Target, an AlpA family transcriptional regulator: MPRHLYGAGEIAARLGVSRQRARQIIDRPDFPEPYDRLGMGAVWLKRDVESWIAEHRPHLGEPDEE

Starting antibody Fv: VH: EVQLVESGGGLVQPGGSLRLSCAASGYTFSLSISHWVRQAPGKGLEWIGGISLYKGITIFSPKFKGRFTISADTSKNTAYLQMNSLRAEDTAVYYCARSYTSLFLDYWGQGTLVTVSS VL: DIQMTQSPSSLSASVGDRVTITCRASSSVGSYLAHWYQQKPGKAPKLLIYSTSRLESGVPSRFSGSRSGTDFTLTISSLQPEDFATYYCQQYDSSTMTLTFGQGTKVEIK

Structure prediction before any mutation:
């Protein structure tokens, strides 16, 4: 996975939740739109997901740097 | 290259109607959010609303009273702003903008001028 | 709904000056971030800073952003000729899913 992108699995890991719970969060009206769709599924910009986390889940802090 | 090109602006009489277009290229239009923002001469920015085709929702600023409608056509990669019952205070430059998040607008078109005058 | 008040409404400054613009949100509930846009005369706004302190790609490091409570600050550490513009802050209201801009701060040459 490119350093600037998240897939659904990366989002679940970042949120610290199950895959089922992550899907519920991803499907919310306020969650970021996917940047693109690949054969393996949708991908999101890390910028957009981290901005959403900073607004809605500030207790999770900053992501690990790569 | 990302581009957003607004068109359809011009002079319109009070009470008239106008449809603005925002032609998008250089990204996957159907996955993004398209927004309209206006700026009256010498004034600040005012967010009108946005449309997400991916989620099937449209959200408007509460300041608008249903005179404006936002729509999009994915086959043409174009977003629209339909404006009805126009008034002098609707005179503004109208921008379209893109986002992938509800939080901020990461790319803007150059705008189209709408003048509402007798 | 959230209201954004920028201070000052305008300022005059010289090249090389440190410039500070403040944006105050009317409420801290559901609003942890502010975003900043730069607009030059006759041009569209451009995203400058997102999520309070993150620079958009291509934005010079002399720009920075910070938060203290409901006060958000944009700082230009050493003003350059191309920085004379109007700056807008913006927030997202999670309760209404709407965006609100501040009224703008015009930075003029002294």
């Amino acid at each position: 996975m490119p350093r600037h992108l998240y897939g659904a699995g990366e989002i679940a890991a970042r949120l610290g939740v199950s895959r089922q719970r992550a899907r519920q969060i991803i499907d919310r009206p306020d969650f970021p739109e996917p940047y693109d769709r690949l054969g393996m599924g949708a991908v999101w910009l890390k910028r957009d997901v981290e901005s959403w986390i900073a607004e809605h889940r500030p207790h999770l802090g900053e992501p690990d740097e790569e | 290259e990302v581009q957003l090109v607004e068109s359809g602006g011009g002079l319109v009489q009070p009470g008239g109607s106008l449809r603005l277009s925002c032609a998008a290229s250089g990204y996957t239009f159907s996955l993004s959010i398209s927004h309209w923002v206006r700026q009256a001469p010498g004034k600040g920015l005012e967010w009108i609303g946005g449309i997400s085709l991916y989620k099937g929702i449209t959200i408007f600023s509460p300041k608008f009273k249903g005179r404006f409608t936002i729509s999009a056509d994915t086959s043409k990669n174009t977003a629209y702003l339909q404006m009805n019952s126009l008034r002098a205070e609707d005179t503004a430059v109208y921008y379209c903008a893109r986002s992938y998040t509800s939080l901020f607008l990461d790319y803007w078109g150059q705008g189209t001028l709408v003048t509402v005058s007798s | 709904d959230i209201q954004m008040t920028q201070s000052p409404s305008s300022l005059s400054a010289s090249v090389g000056d440190r410039v500070t613009i403040t944006c105050r949100a009317s409420s801290s509930v559901g609003s942890y971030l502010a975003h900043w846009y730069q607009q030059k005369p006759g041009k569209a706004p451009k995203l400058l800073i997102y999520s309070t302190s993150r620079l958009e790609s291509g934005v010079p490091s002399r720009f920075s952003g910070s938060r203290s409570g409901t006060d958000f600050t944009l700082t230009i550490s050493s003003l350059q000729p191309e920085d004379f513009a109007t700056y807008y802050c913006q927030q997202y209201d999670s309760s209404t899913m709407t965006l609100t801009f501040g009224q703008g701060t015009k930075v003029e040459i002294k």

The prefixes H: and L: mark the binder's heavy and light chains, and unprefixed residues belong to the target. Numbering is sequential along each chain.

The site spans a loop from R28 to P34, a short strand from Y35 to R37, and a helical face bearing R47, D48, S51, A54 and E55. The heavy chain covers the loop and strand and shares the helix with the light chain. Nothing here is measured in a lab: the structures are predicted, and each effect is judged by the model's score for the interface. Each variant is built on and compared with the current lead, initially the starting Fv.

## Variant 1: L:L33R

This CDR-L1 replacement is predicted to be neutral, leaving the lead unchanged. Leucine rests against A54 and E55, whereas arginine keeps only A54 and forms no salt bridge with the glutamate. Elsewhere, H:F104 gains contact with S51. Opposite charges need not pair just because they are neighbours.

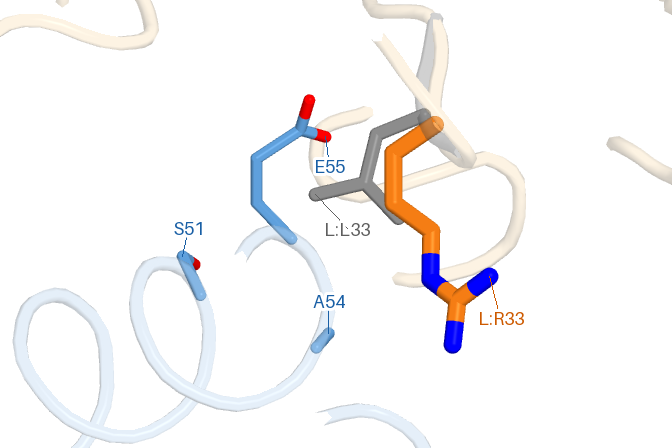
L:L33R beside S51, A54 and E55, with the old side chain gray, the new one orange and target residues blue. Here and below, any dashes link polar atoms that lie close in one sampled model; a bond that most other predictions lack is treated as absent in the text.

## Variant 2: H:K55Y, L:L33T, L:S51Q

Together these replacements are predicted to be strongly damaging. In the lead, H:K55 of CDR-H2 hydrogen-bonds to the backbone of R28, P29 and F31, L:L33 lies against the helix, and L:S51 of CDR-L2 hydrogen-bonds to the target's S51. The variant cannot be placed reliably on the target. Losing a lysine well suited to backbone carbonyls is a plausible cause, but any of the three may contribute.

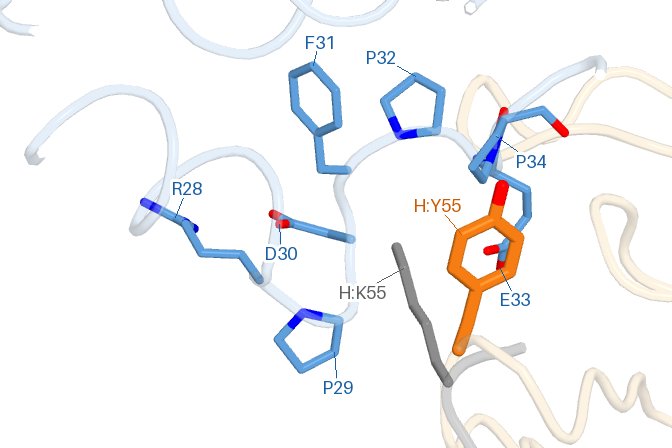
H:K55Y laid onto the lead's pose, beside target residues R28 to P34.

## Variant 3: H:D106N, L:G30D, L:Y32I

The combination is predicted to be tolerated, without displacing the lead. Asparagine gives up the salt bridge from H:D106 in CDR-H3 to R47. In CDR-L1, L:D30 finds no steady partner, and L:I32 touches E55 and P58 but lacks the earlier backbone hydrogen bond to E55. H:K55 also loses P29. These contacts may be dispensable, or offset by gains such as H:F104 meeting S51.

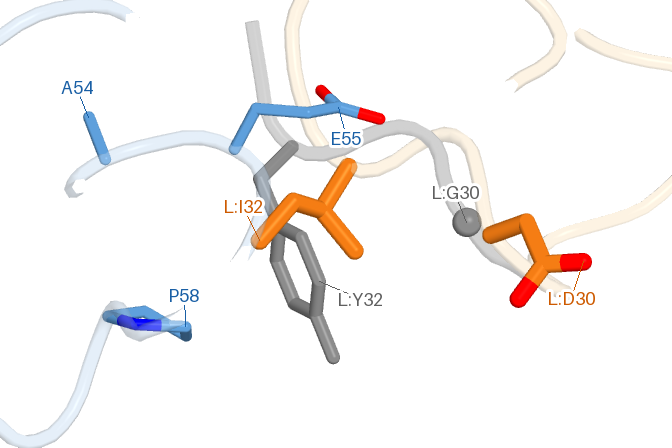
L:Y32I and L:G30D with target residues A54, E55 and P58.

## Variant 4: L:Y50H

This framework replacement is predicted to be neutral and is not kept. Histidine lies against R47 as tyrosine does and adds a hydrogen bond to S51. The backbone of L:L33 also bonds to E55, while H:L31 loses R37. New hydrogen bonds may bring little when they merely replace bonds to water.

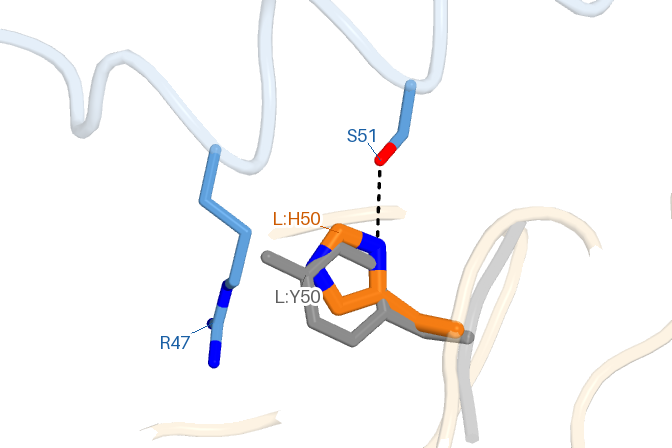
L:Y50H beside R47 and S51 of the target.

## Variant 5: H:L103F, L:Y32G, L:Y50S

This variant is far inferior by the score. All three positions face the helix in the lead: H:L103 meets S51 and E55, L:Y32 meets E55 and the nearby P58, and L:Y50 meets R47. No trustworthy complex emerges, so the cause is uncertain. Removing two aromatic rings while adding bulk elsewhere may spoil the fit.

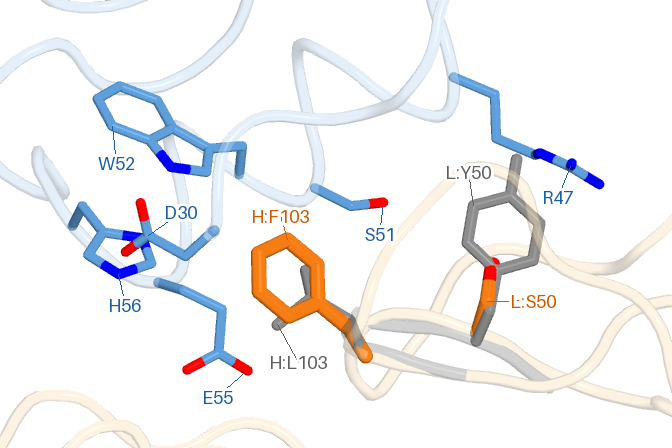
H:L103F and L:Y50S among target residues including R47, S51, W52 and E55.

## Variant 6: H:Y54F, H:T101H, L:R54L

The set is predicted to be deleterious. In the lead, H:Y54 covers E33 and P34, H:T101 touches P32 and D48, and L:R54 forms a salt bridge with E62. The variant removes the tyrosine's hydroxyl, enlarges the threonine and drops the arginine's charge. Its placement is uncertain, and these effects cannot be separated.

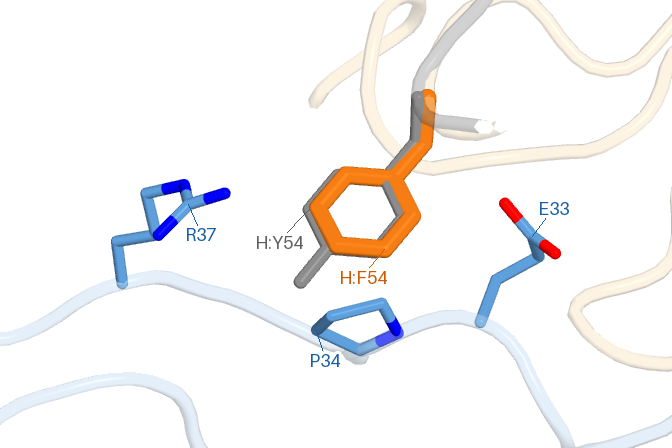
H:Y54F next to target residues E33, P34 and R37.

## Variant 7: H:S102H

This CDR-H3 replacement is predicted to be advantageous and gives a new lead. Serine only grazes D30, while histidine rests against it and hydrogen-bonds to the backbone of P29. L:M97 also gains D30, although H:K55 lets go of P29. The longer, polar ring probably spans a gap that serine cannot.

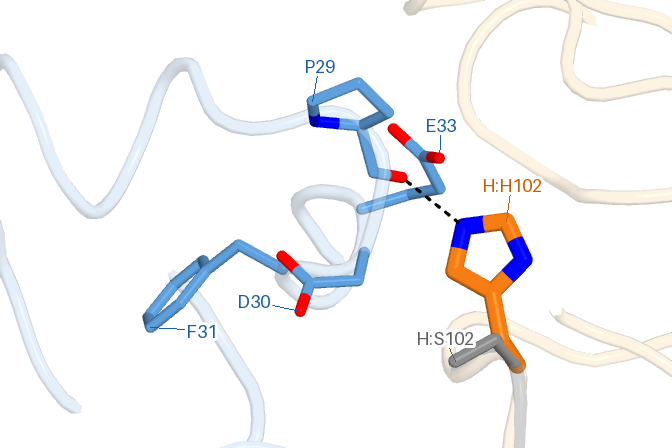
H:S102H with target residues P29, D30, F31 and E33.

## Variant 8: H:F104D

Aspartate at this CDR-H3 position is predicted to be severely damaging. The lead's phenylalanine lies against R47, so an acid might seem a natural partner, yet the model finds no dependable arrangement. The ring probably supplies a broad surface for the arginine that a short carboxylate lacks, and nearby D48 may repel the new charge.

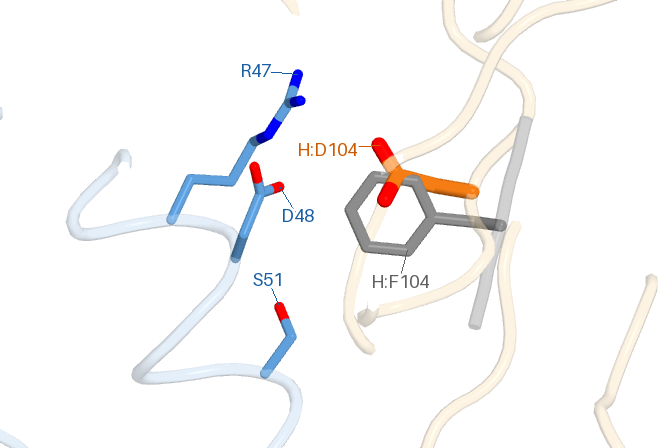
H:F104D laid onto the lead's pose, with R47, D48 and S51.

## Variant 9: H:Y100Q, H:H102I, L:L33W

By the score, this variant is far inferior to the current lead. There, H:Y100 pairs backbone to backbone with E33 and touches Y35, H:H102 holds the target loop, and L:L33 meets A54 and E55. The new contacts cannot be read with confidence. Isoleucine cannot hydrogen-bond through its side chain, glutamine lacks a ring and tryptophan may crowd the helix, so no single cause stands out.

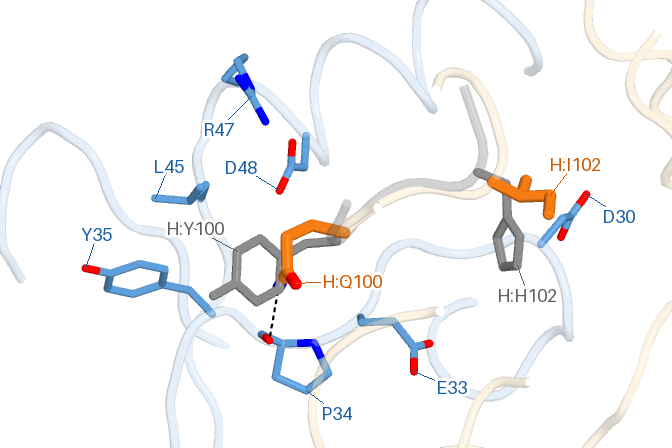
H:Y100Q and H:H102I with target residues including D30, E33, Y35 and L45.

## Variant 10: H:I57L, H:Y100R, H:F104H

These replacements are predicted to be tolerated as a group, and the lead stands. H:L57 preserves the contact with P29. H:R100 keeps the backbone bond to E33 and the contact with Y35, reaches L45 and forms a salt bridge with D48. However, H:H104 only brushes R47, and H:D106 loses its salt bridge to that residue. Gains and losses may cancel.

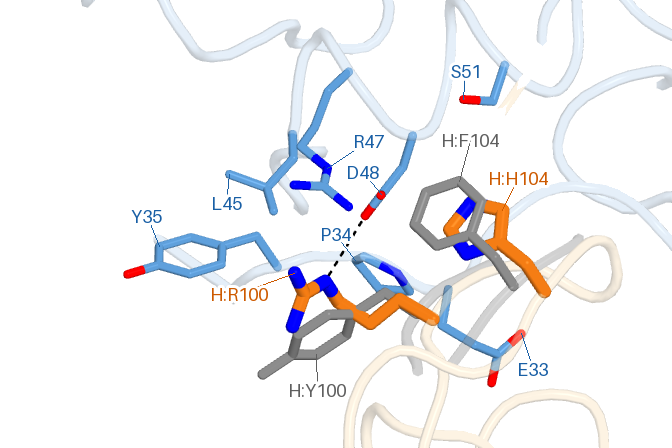
H:Y100R and H:F104H with target residues including E33, Y35, R47 and D48.

## Variant 11: H:D106V

Valine here is predicted to be beneficial and is carried forward alongside H:S102H. It gives up the aspartate's salt bridge and scarcely reaches R47, while H:F104 gains contact with S51. The bridge appears dispensable, perhaps because L:E56 also pairs with R47. The contacts do not explain the gain, since variant 3 shows similar changes without one.

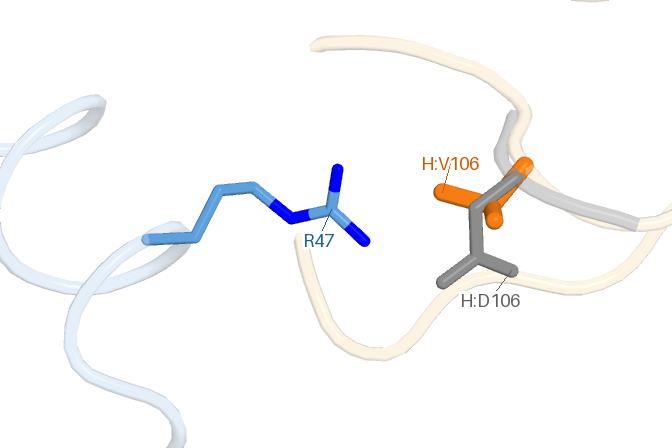
H:D106V beside the target's R47.

## Variant 12: H:I33Y

This CDR-H1 replacement is predicted to be deleterious. Tyrosine retains the isoleucine's contact with E33 and adds hydrogen bonds to the backbone of P29 and F31. Meanwhile, H:H102 loses both P29 and D30. The two side chains seem to compete for the same stretch of loop, so the new bonds displace a useful interaction.

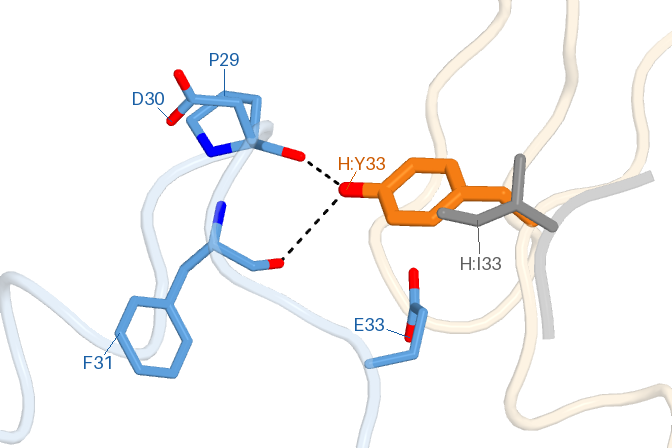
H:I33Y facing target residues P29, D30, F31 and E33.

## Variant 13: H:T101K

Lysine at this CDR-H3 position is predicted to be strongly deleterious. Threonine sits against D48, but offering that acid a positive charge leaves the complex without a reliable structure. Space may matter more than charge here. That reading also fits variant 6, which includes a bulky histidine at this position.

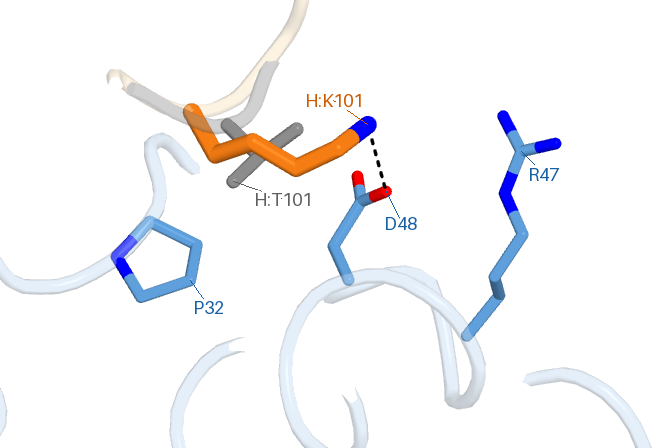
H:T101K with target residues P32, R47 and D48.

## Variant 14: H:Y27G, L:R54S, L:S94R

The variant is superior by the score and becomes the current lead. In CDR-L3, L:S94 hardly reaches the target, whereas arginine lies along E55 and H56, forms a salt bridge with E55 and hydrogen-bonds to its backbone. L:Y32 gains contacts with E55 and R57. The costs are L:R54's bridge to E62, H:K55's bond to F31 and H:F104's contact with S51. Neither H:Y27 nor its glycine replacement steadily touches the target. L:S94R is a plausible source of the gain, but no variant isolates it.

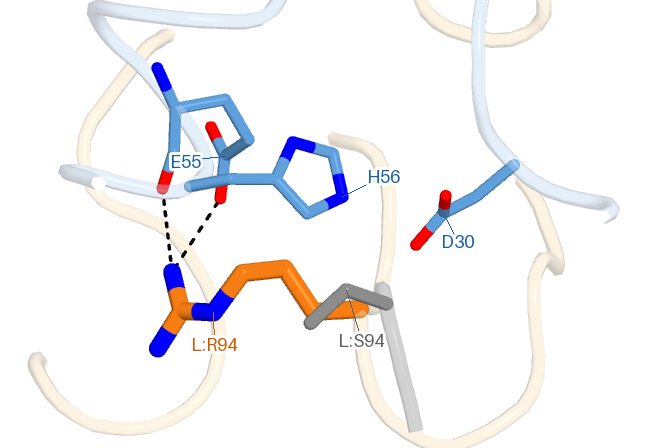
L:S94R beside target residues D30, E55 and H56.

## Variant 15: H:L103F

On its own, this CDR-H3 replacement is predicted to be damaging. Phenylalanine keeps the leucine's contacts with S51 and E55 and adds W52, and L:Y92 gains a hydrogen bond to D30. However, L:Y32 and L:L33 lose their backbone hydrogen bonds to E55, and L:Y32 trades R57 for P58. The larger ring may shift the helix relative to CDR-L1.

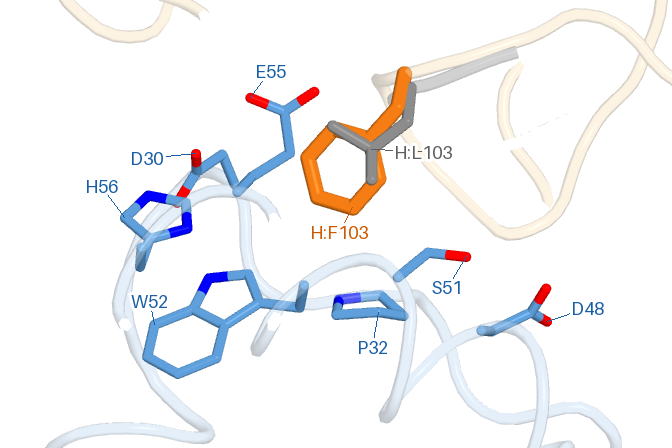
H:L103F among target residues including S51, W52, E55 and H56.

## The resulting design

The best design overall is variant 14: VH: EVQLVESGGGLVQPGGSLRLSCAASGGTFSLSISHWVRQAPGKGLEWIGGISLYKGITIFSPKFKGRFTISADTSKNTAYLQMNSLRAEDTAVYYCARSYTHLFLVYWGQGTLVTVSS VL: DIQMTQSPSSLSASVGDRVTITCRASSSVGSYLAHWYQQKPGKAPKLLIYSTSSLESGVPSRFSGSRSGTDFTLTISSLQPEDFATYYCQQYDRSTMTLTFGQGTKVEIK

It carries H:Y27G, H:S102H, H:D106V, L:R54S and L:S94R. It is far superior to the starting Fv by the score, and its interface is predicted with confidence.

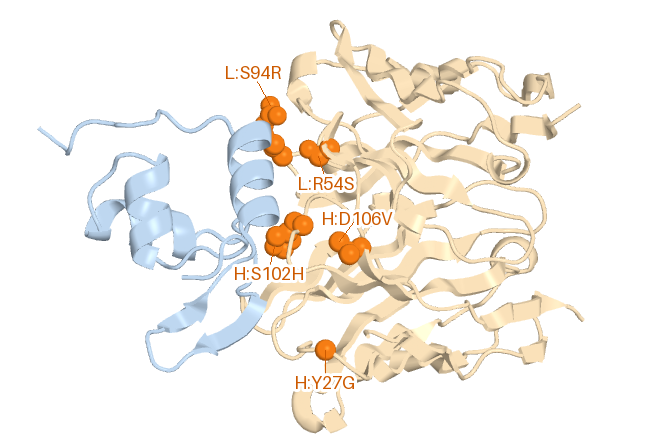
The whole final complex, with the target pale blue, the binder pale orange and side chains that differ from the start as orange spheres.

## What this target wants

Along the target loop, the predictions favor polar side chains that reach its backbone, as H:H102 does at P29 and H:K55 at I26 and R28. E33 is held by H:S52 and the backbone of H:Y100, with H:I33 and H:Y54 alongside. Arginine can stand in for H:Y100, at least in one combination.

On the helix, they favor a small H:T101 against D48, leucine over phenylalanine at H:103, and an aromatic H:F104 against R47. L:E56 supplies the countercharge to R47, and valine is preferred to aspartate at H:106. E55 is the light chain's main partner, hydrogen-bonded by CDR-L1 and paired with the long, positive L:R94.

The predictions argue against swapping the packing residues H:T101 and H:F104 for charges just because an opposite charge is near. They also discourage larger rings at H:33 and H:103, where new contacts come at the expense of those the binder already makes.